Review of a minibinder for a TrmH family tRNA/rRNA methyltransferase

The target was a TrmH family tRNA/rRNA methyltransferase from the Terrabacteria group.

Target sequence: MEQIVIGRNPVLEALRADRNINKIYLARGMKIAATSDIIKLAREKQVPVHNVDRQFLEHMAPGSVHQGVIAQVAPYAYVELEDMLYAIKDEDPLLVLLDEVTDPHNLGAVIRTADAAGAHGVIIPKRRAAAVTPVVVKSSAGAVEFVPVARVGNLVRTIELLKERGIWVVGAHPDASQLVWDAPLLGPLAIVIGGEDKGLGRLVQEKCDLLVRLPMAGRVNSLNVSVAAALVLFDVVRRRSRG

Starting binder: QEETIRRIEETIESLKRLARQIEENLKEFEEFFKKAPNGGSYKDLFKLLKNFLEYELEFNQRQIKEYEKILEELKKQ

Predicted starting complex, target first:
Amino acid sequence: MEQIVIGRNPVLEALRADRNINKIYLARGMKIAATSDIIKLAREKQVPVHNVDRQFLEHMAPGSVHQGVIAQVAPYAYVELEDMLYAIKDEDPLLVLLDEVTDPHNLGAVIRTADAAGAHGVIIPKRRAAAVTPVVVKSSAGAVEFVPVARVGNLVRTIELLKERGIWVVGAHPDASQLVWDAPLLGPLAIVIGGEDKGLGRLVQEKCDLLVRLPMAGRVNSLNVSVAAALVLFDVVRRRSRG
Amino acid sequence: QEETIRRIEETIESLKRLARQIEENLKEFEEFFKKAPNGGSYKDLFKLLKNFLEYELEFNQRQIKEYEKILEELKKQ
């Protein structure tokens, strides 16, 4: 199944990342300044550019903000978990696992956060979770092209694998006894963030090496998934840069 | 066309919900870090979080405005 990348900046980032792009559609009548970078990069990457009526783009991506640019790409190429881990060189791993995050805008925000923090990958389950769709690609503002994303069939088994590889697995849970900044978050690390509705599943909690609490204002709703990820990731990165 | 309008409205609602959550969480962090006993230890963390979350709010608001503009144009047709 072919996927599309929607919008000027996401298409530019896909071109820069050497994503396998089948073709680019540009709306007729666009200003040269708005499209010149795309045309130049597409030529360099030998990607065909097709000029089309704007209605063609509306049909391809109903309800999307395309800015007159859509790229037809190979399906988003999830990385295999083993390849994600192998690619990490000369740094302690920093990974994000999401347990049943279902809102595509939350997934996009987590991917942006992972990119901003320099995390090495995001791991999502295949079921009951948002996939990397065109909505997520746009929502990630191109970050999905630089942060590897792995889809796994069983999150609990994945946690066991990470632990076998010497990676500490830390779950964020509002009722944990230990605050995040009091925890020994040193060395290879994977953080697990729970979804919007249920938080961390019971088996996921049981398999984590430890659970940490994030500061909360005592509100009925917990922290947003992406805010929780940002808090933990930036705390880890801050600690790593000090030492 | 009605399906397109509905999808845009749902997207705007989702983005607005995300923005409200980030705003609320940022205010909660400000209050928490104001009361933190060792402000020097966590001052850099709060500064990083605040800067990033404010940037995220800006990005989110730009997305909302783009979708609202398209919705407005579609409703005039």

Every structure and outcome here was computed, and none was measured.

Candidate 1. S14N/S41R was predicted to impair binding. On the binder's first helix, Ser14 had hydrogen-bonded to target Asp103, whereas Asn14 found no steady partner. On the second helix, Arg41 lost a backbone hydrogen bond to target Arg238. Either loss could have contributed.

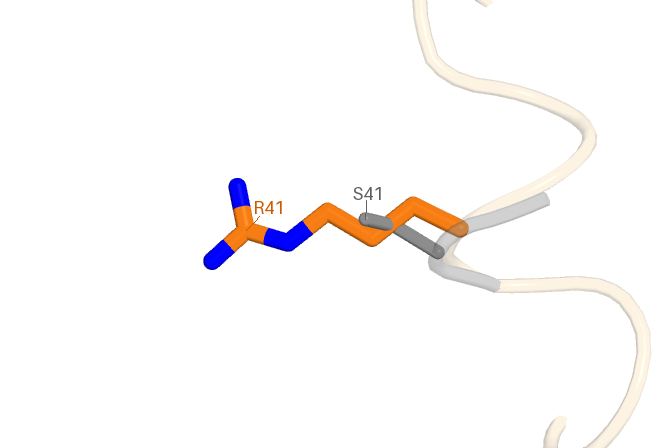
S41R, with the old side chain gray and the new one orange; target residues, blue in close-ups, are too distant to appear here. The close-ups each come from a single predicted structure, whose polar contacts are dashed; a bond that most other predictions lack is treated as absent in the text.

Candidate 2. With T4Y/L49V/F52T/F59Q, predicted affinity decreased sharply. Binder Phe52 had covered target Thr113, Ala116, Ala230 and Phe234, but threonine reached only Phe234. Val49 lost target Ala230, Gln59 gave up packing on target Arg112 and Ala141, and Tyr4 shifted from target Pro62 to Val65. Shrinking three hydrophobic side chains probably left the second helix poorly packed.

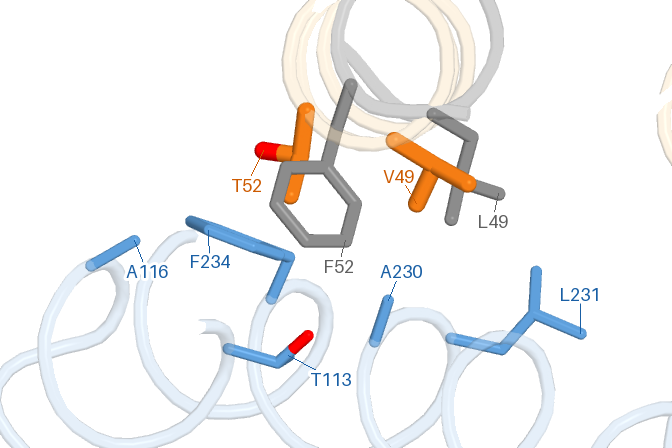
F52T and L49V beside target Thr113, Ala116, Ala230, Leu231 and Phe234.

Candidate 3. S41D/I70L was predicted to be tolerated, and the parent sequence was kept. Binder Asp41 lost the backbone hydrogen bond to target Arg238, while Leu70 packed on target Gly63 instead of Val65. That hydrogen bond therefore appeared dispensable.

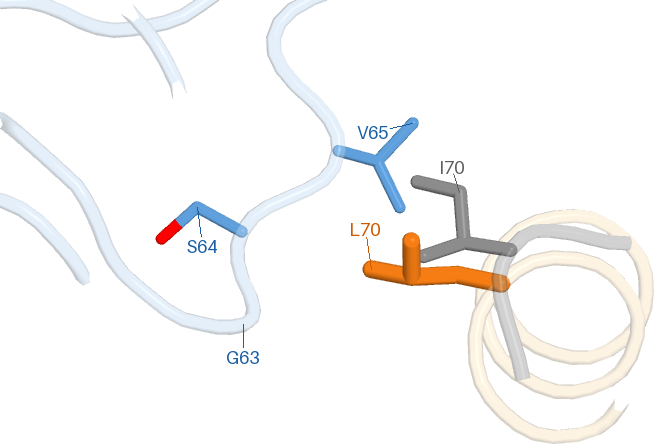
I70L near target Gly63, Ser64 and Val65.

Candidate 4. S41D/L48M left predicted affinity essentially unchanged and was not retained. This time binder Asp41 kept the backbone bond and added a salt bridge to target Arg242. Met48 reached target Phe234, where leucine had made no steady contact. Binder Leu45 lost its packing on target Arg238, perhaps offsetting these gains.

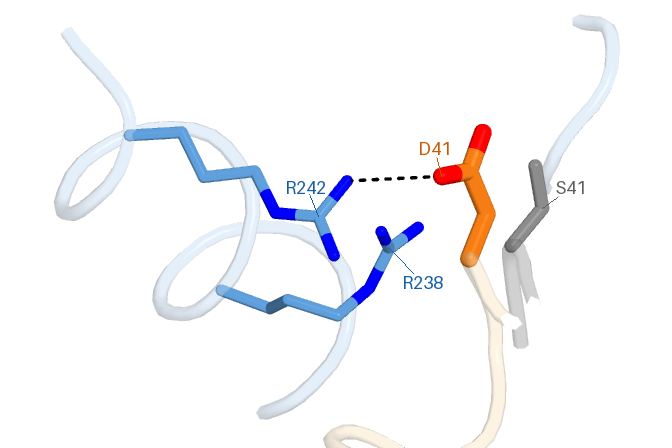
S41D with target Arg238 and Arg242.

Candidate 5. I8V/N25T/F29M/L45R was expected to be a weaker binder. Binder Leu45 had packed against target Trp181, Phe234, Asp235 and Arg238; arginine bonded to the Trp181 backbone but brought positive charge close to Arg238. Thr25 lost the hydrogen bond to the target's Asn224 backbone, Met29 left target Leu223, Val227 and Leu231 for Met216, and Val8 lost target Gly63. Lost packing and repulsion were both plausible causes.

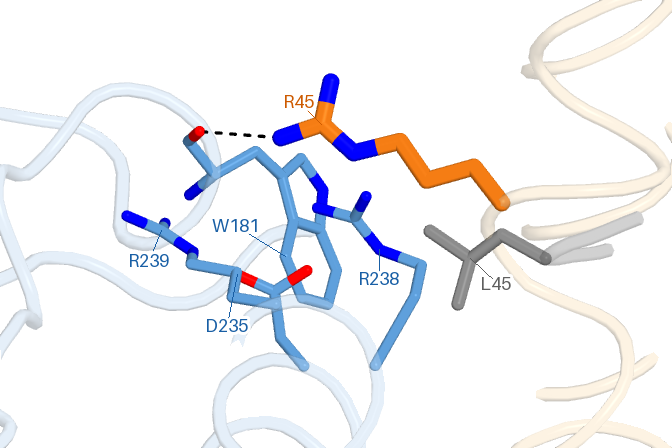
L45R near target Trp181, Asp235, Arg238 and Arg239, with the old binder overlaid on the new pose.

Candidate 6. E28M/D44E made no appreciable difference to predicted binding, so the parent sequence stood. The binder lost salt bridges from Glu28 to target Arg219 and from Asp44 to target Arg242. Met28 packed along target Pro215, Met216 and Ala217, which may have compensated.

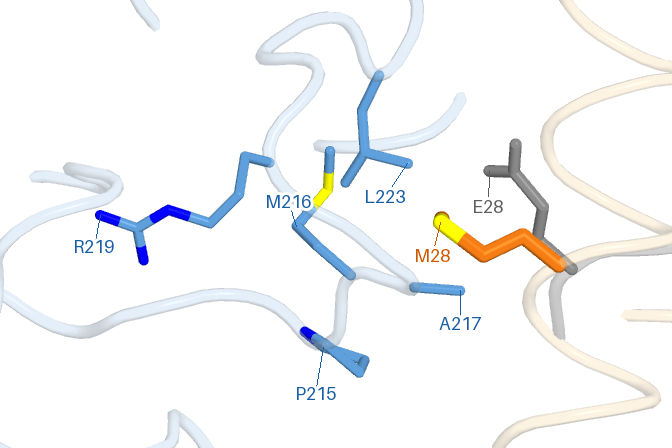
E28M beside target Pro215, Met216, Ala217, Arg219 and Leu223.

Candidate 7. F32V/Y42L/K43Q/D44E was predicted to improve binding and became the parent sequence. Binder Val32 gave up phenylalanine's contact with target Trp181 and lay along Pro215, Met216 and Ala217. Nearby, binder Glu28 gained hydrogen bonds to the backbone of target Ala217 and Gly218, suggesting that the smaller valine let this loop fit more closely. Leu42 kept contact with target Trp181, Glu44 traded the Arg242 salt bridge for packing on Arg238, and Gln43 had no steady partner. No single replacement could be credited.

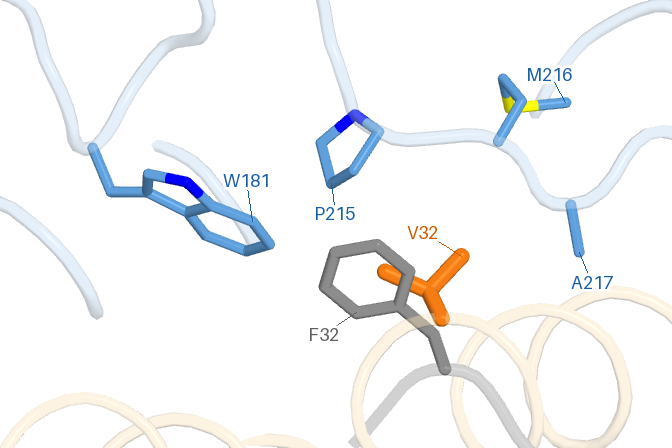
F32V with target Trp181, Pro215, Met216 and Ala217.

Candidate 8. N25T/S41R/L45I/E56Y was predicted to be severely damaging. No reliable bound structure emerged, so the cause remained uncertain. In the parent sequence, Asn25 and Ser41 had hydrogen-bonded to target Asn224 and Arg238, Leu45 had packed on target Trp181 and Phe234, and Glu56 had formed a salt bridge with target Arg112.

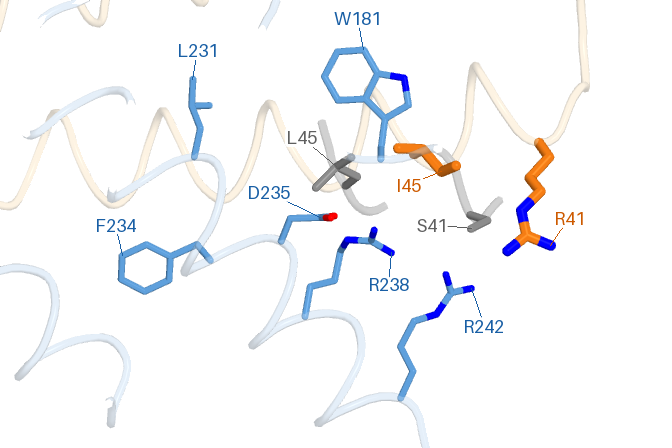
L45I and S41R near target Trp181, Phe234, Asp235, Arg238 and Arg242.

Candidate 9. Predicted affinity decreased with L42V/L49V. Binder Val42 still touched target Trp181, while Val49 kept target Leu231 and exchanged Ala230 for Phe234. Binder Glu28 also lost its backbone bonds to target Ala217 and Gly218. Valine is shorter than leucine and less suited to helices, so the pair may have altered how the binder sat.

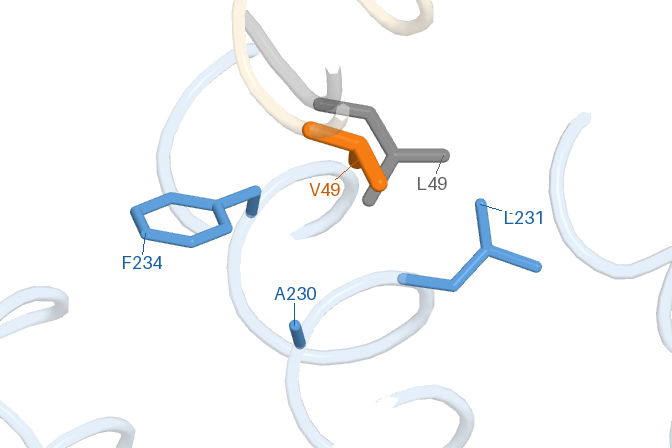
L49V with target Ala230, Leu231 and Phe234.

Candidate 10. F29H/V32T/L42N/F59L was expected to be a much weaker binder, and its placement could not be modelled with confidence. Three replacements put polar groups where the binder had offered hydrophobic ones: Phe29 against target Leu223, Val227 and Leu231, Val32 against the Pro215 loop, and Leu42 against Trp181. Burying polar groups there was probably costly, though the loss of binder Phe59's ring may also have mattered.

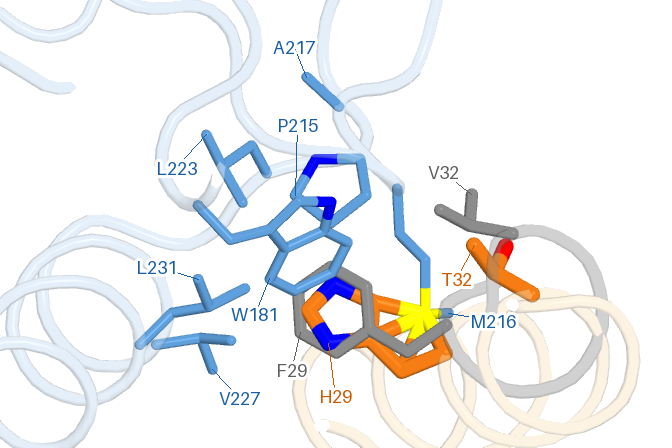
F29H and V32T near target Trp181, Pro215, Met216, Leu223, Val227 and Leu231.

Candidate 11. L15N/L45E/L48Q/F59Q was predicted to impair binding greatly and gave no dependable pose. Binder Leu15 had packed on target His105, and Phe59 on target Arg112 and Ala141; Leu48 had lacked a steady contact. Glu45 put an acid at a position that had touched target Asp235. Removing so much hydrophobic surface was a likely cause.

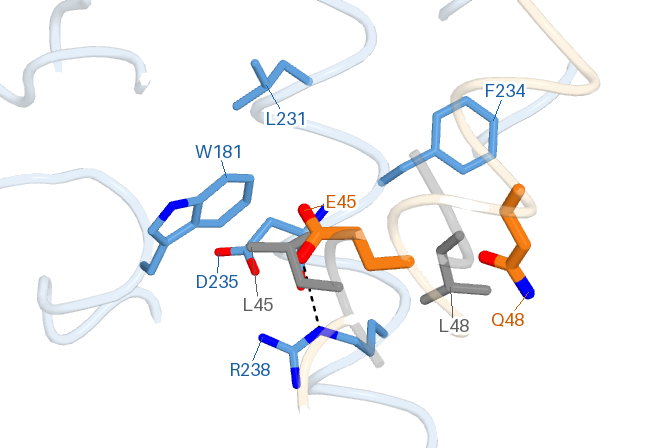
L45E and L48Q near target Trp181, Leu231, Phe234, Asp235 and Arg238.

Candidate 12. Q1V/T4A/E44R/L45R brought a large decrease in predicted affinity. Binder Arg45 formed a salt bridge with target Asp235 but lost Phe234 and approached Arg238 and Arg239. Binder Arg44 lay near target Arg238 and Arg242, so repulsion probably outweighed the new bridge. Ala4 lost a hydrogen bond to the target's Gly63 backbone, and position 1 remained without a partner.

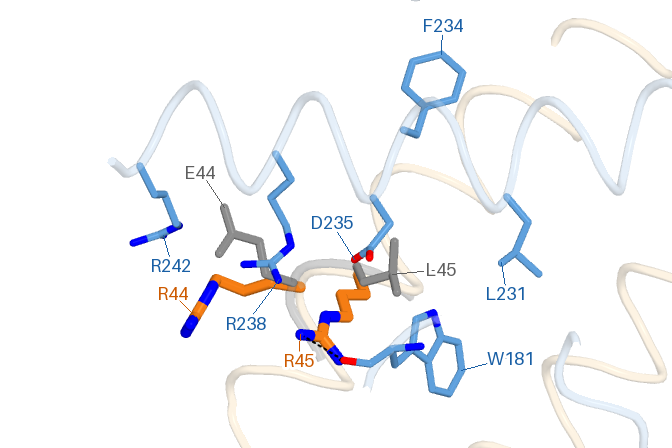
L45R and E44R with target Trp181, Phe234, Asp235, Arg238 and Arg242.

Candidate 13. L15V/F33I/L45I/F59E was predicted to be highly damaging. Binder Val15 only grazed target His105, Ile33 lost target Trp181, Ile45 exchanged target Phe234 for Arg238, and Glu59 kept target Ala141 but not Arg112. Binder Ser14 and Glu28 also lost hydrogen bonds. Three replacements stayed hydrophobic, which hinted that shape and reach mattered too.

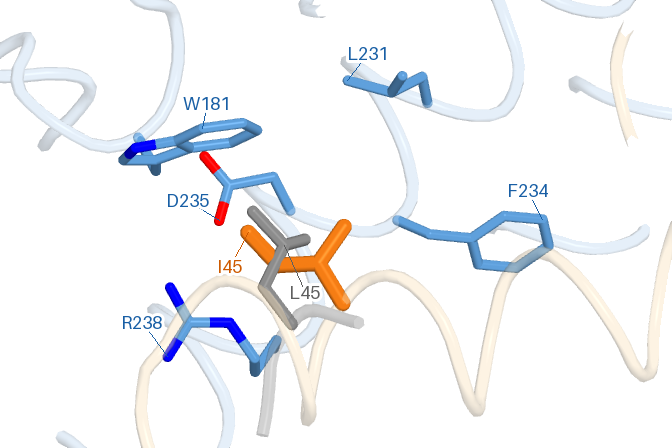
L45I beside target Trp181, Leu231, Phe234, Asp235 and Arg238.

Candidate 14. Predicted affinity increased with T11N/F52H, which was carried forward as the parent sequence. Binder Asn11 hydrogen-bonded to target His105, which threonine had only brushed. His52 lost target Ala116 and Ala230 but still packed on Thr113 and Phe234, and added a hydrogen bond to Thr113. Unlike the earlier threonine, histidine offered a ring as well as polarity, which may have suited this mixed surface. Binder Leu18 and Phe59 also gained packing on target His105 and Ser139, respectively. The two replacements were not tested separately.

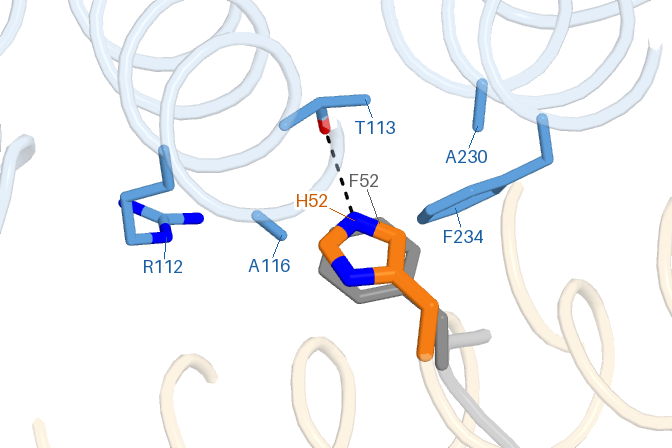
F52H with target Arg112, Thr113, Ala116, Ala230 and Phe234.

Candidate 15. L18N/E31D/E44A/L48M was predicted to be tolerated without any clear gain, and was not kept. Binder Asn18 traded packing on target His105 for hydrogen bonds to Asp103 and Asn106. Asp31 gained a salt bridge to target Arg219 and Met48 packed on target Phe234, while Ala44 lost target Arg238 and Arg242. These changes seemed to cancel.

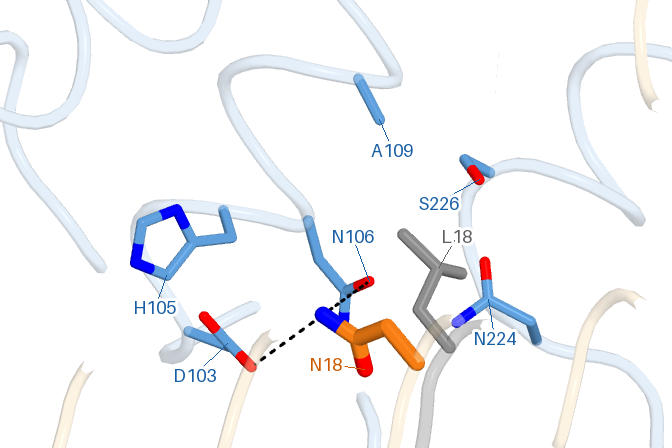
L18N near target Asp103, His105, Asn106 and Asn224.

Candidate 16. N11Y/E24W/L42M/Q63R was expected to be a far weaker binder. Binder Tyr11 packed on target His105 without asparagine's hydrogen bond, and binder Ser14 and Arg17 both lost target Asp103, suggesting that the bulky ring disturbed this polar cluster. Arg63 put positive charge beside target Lys138. Trp24 found no steady partner, and Met42 kept target Trp181.

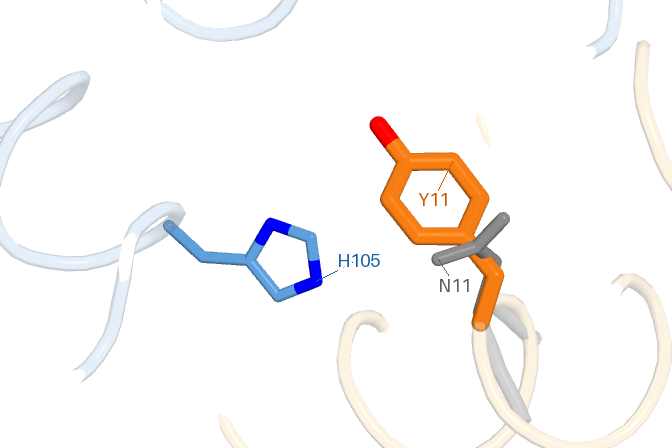
N11Y at target His105, with the old binder overlaid on the new pose.

Candidate 17. K27D/E31K/E66Y/Y67D was predicted to impair binding. Binder Tyr66 gave up glutamate's salt bridge with target Lys138 for contacts with target Val65 and Gln67, and Asp67 also packed on Val65. Asp27 had no steady contact, while Lys31 touched target Ala217. Binder Glu28 lost its hold on target Arg219, so changes at either end could have been responsible.

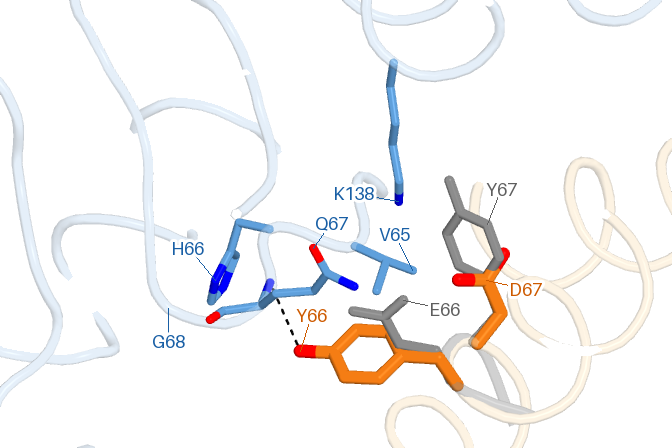
E66Y and Y67D near target Val65, Gln67 and Lys138, with the old binder overlaid on the new pose.

Candidate 18. With S14H/E28D/L42A/L74E, predicted affinity decreased. Binder Glu28 had hydrogen-bonded to the backbone of target Ala217, Gly218 and Arg219, but the shorter aspartate reached only the first. Ala42 lost target Trp181. His14 preserved the bond to target Asp103 and position 74 had made little contact, so the two shortened side chains were the likelier causes.

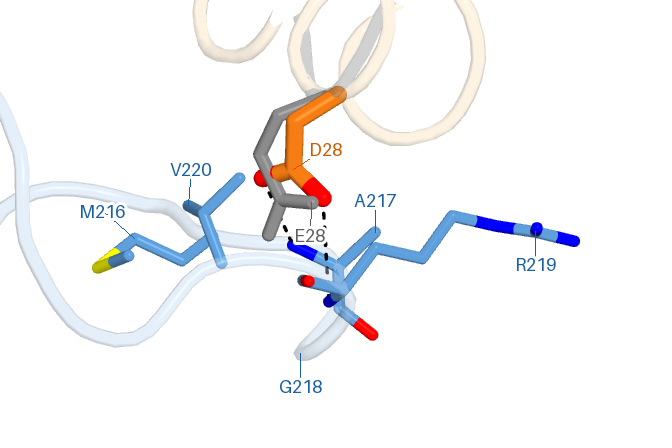
E28D along target Met216 to Val220, with the old binder overlaid on the new pose.

The best design was candidate 14, carrying T11N/F32V/Y42L/K43Q/D44E/F52H. It had a confidently modelled interface and was expected to be a much stronger binder than the starting design.

Final binder: QEETIRRIEENIESLKRLARQIEENLKEFEEVFKKAPNGGSLQELFKLLKNHLEYELEFNQRQIKEYEKILEELKKQ

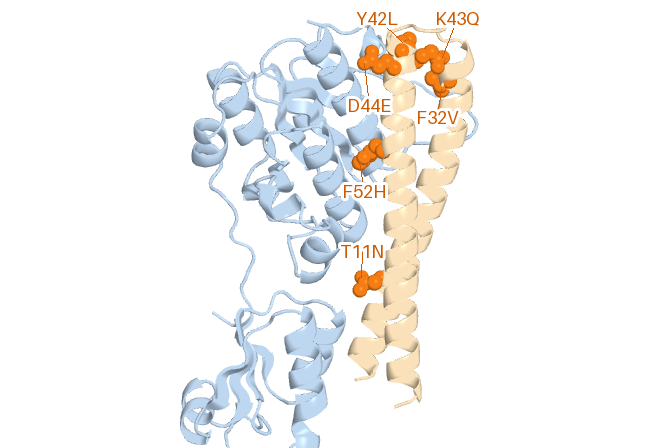
The final complex, with the target pale blue, the binder pale orange and the side chains that differ from the start as orange spheres.

Although every candidate combined replacements, the predictions favored a hydrophobic center: binder Phe29, Leu49 and Leu53 against the target's Leu223 to Leu231 stretch, and Phe33, Leu42 and Leu45 around target Trp181. Binder Phe59 added a ring over target Arg112 and Ala141. Every candidate that replaced Leu45, Leu49 or Phe59 was predicted to be weaker.

Around that center, the predictions favored a compact Val32 and a long Glu28 along the target's Pro215 to Val220 loop, and a polar ring at binder position 52 facing target Thr113. Binder Asn11, Ser14 and Arg17 supplied polar partners for target His105 and Asp103, with Leu15 packing alongside, while Asn25 bonded to target Asn224 and Glu56 paired with target Arg112. Binder positions 41, 44 and 48 accepted some variation. The predictions disfavored shortening or adding charge to the central hydrophobic side chains, crowding target His105, and placing arginine near target Arg238, Arg242 or Lys138.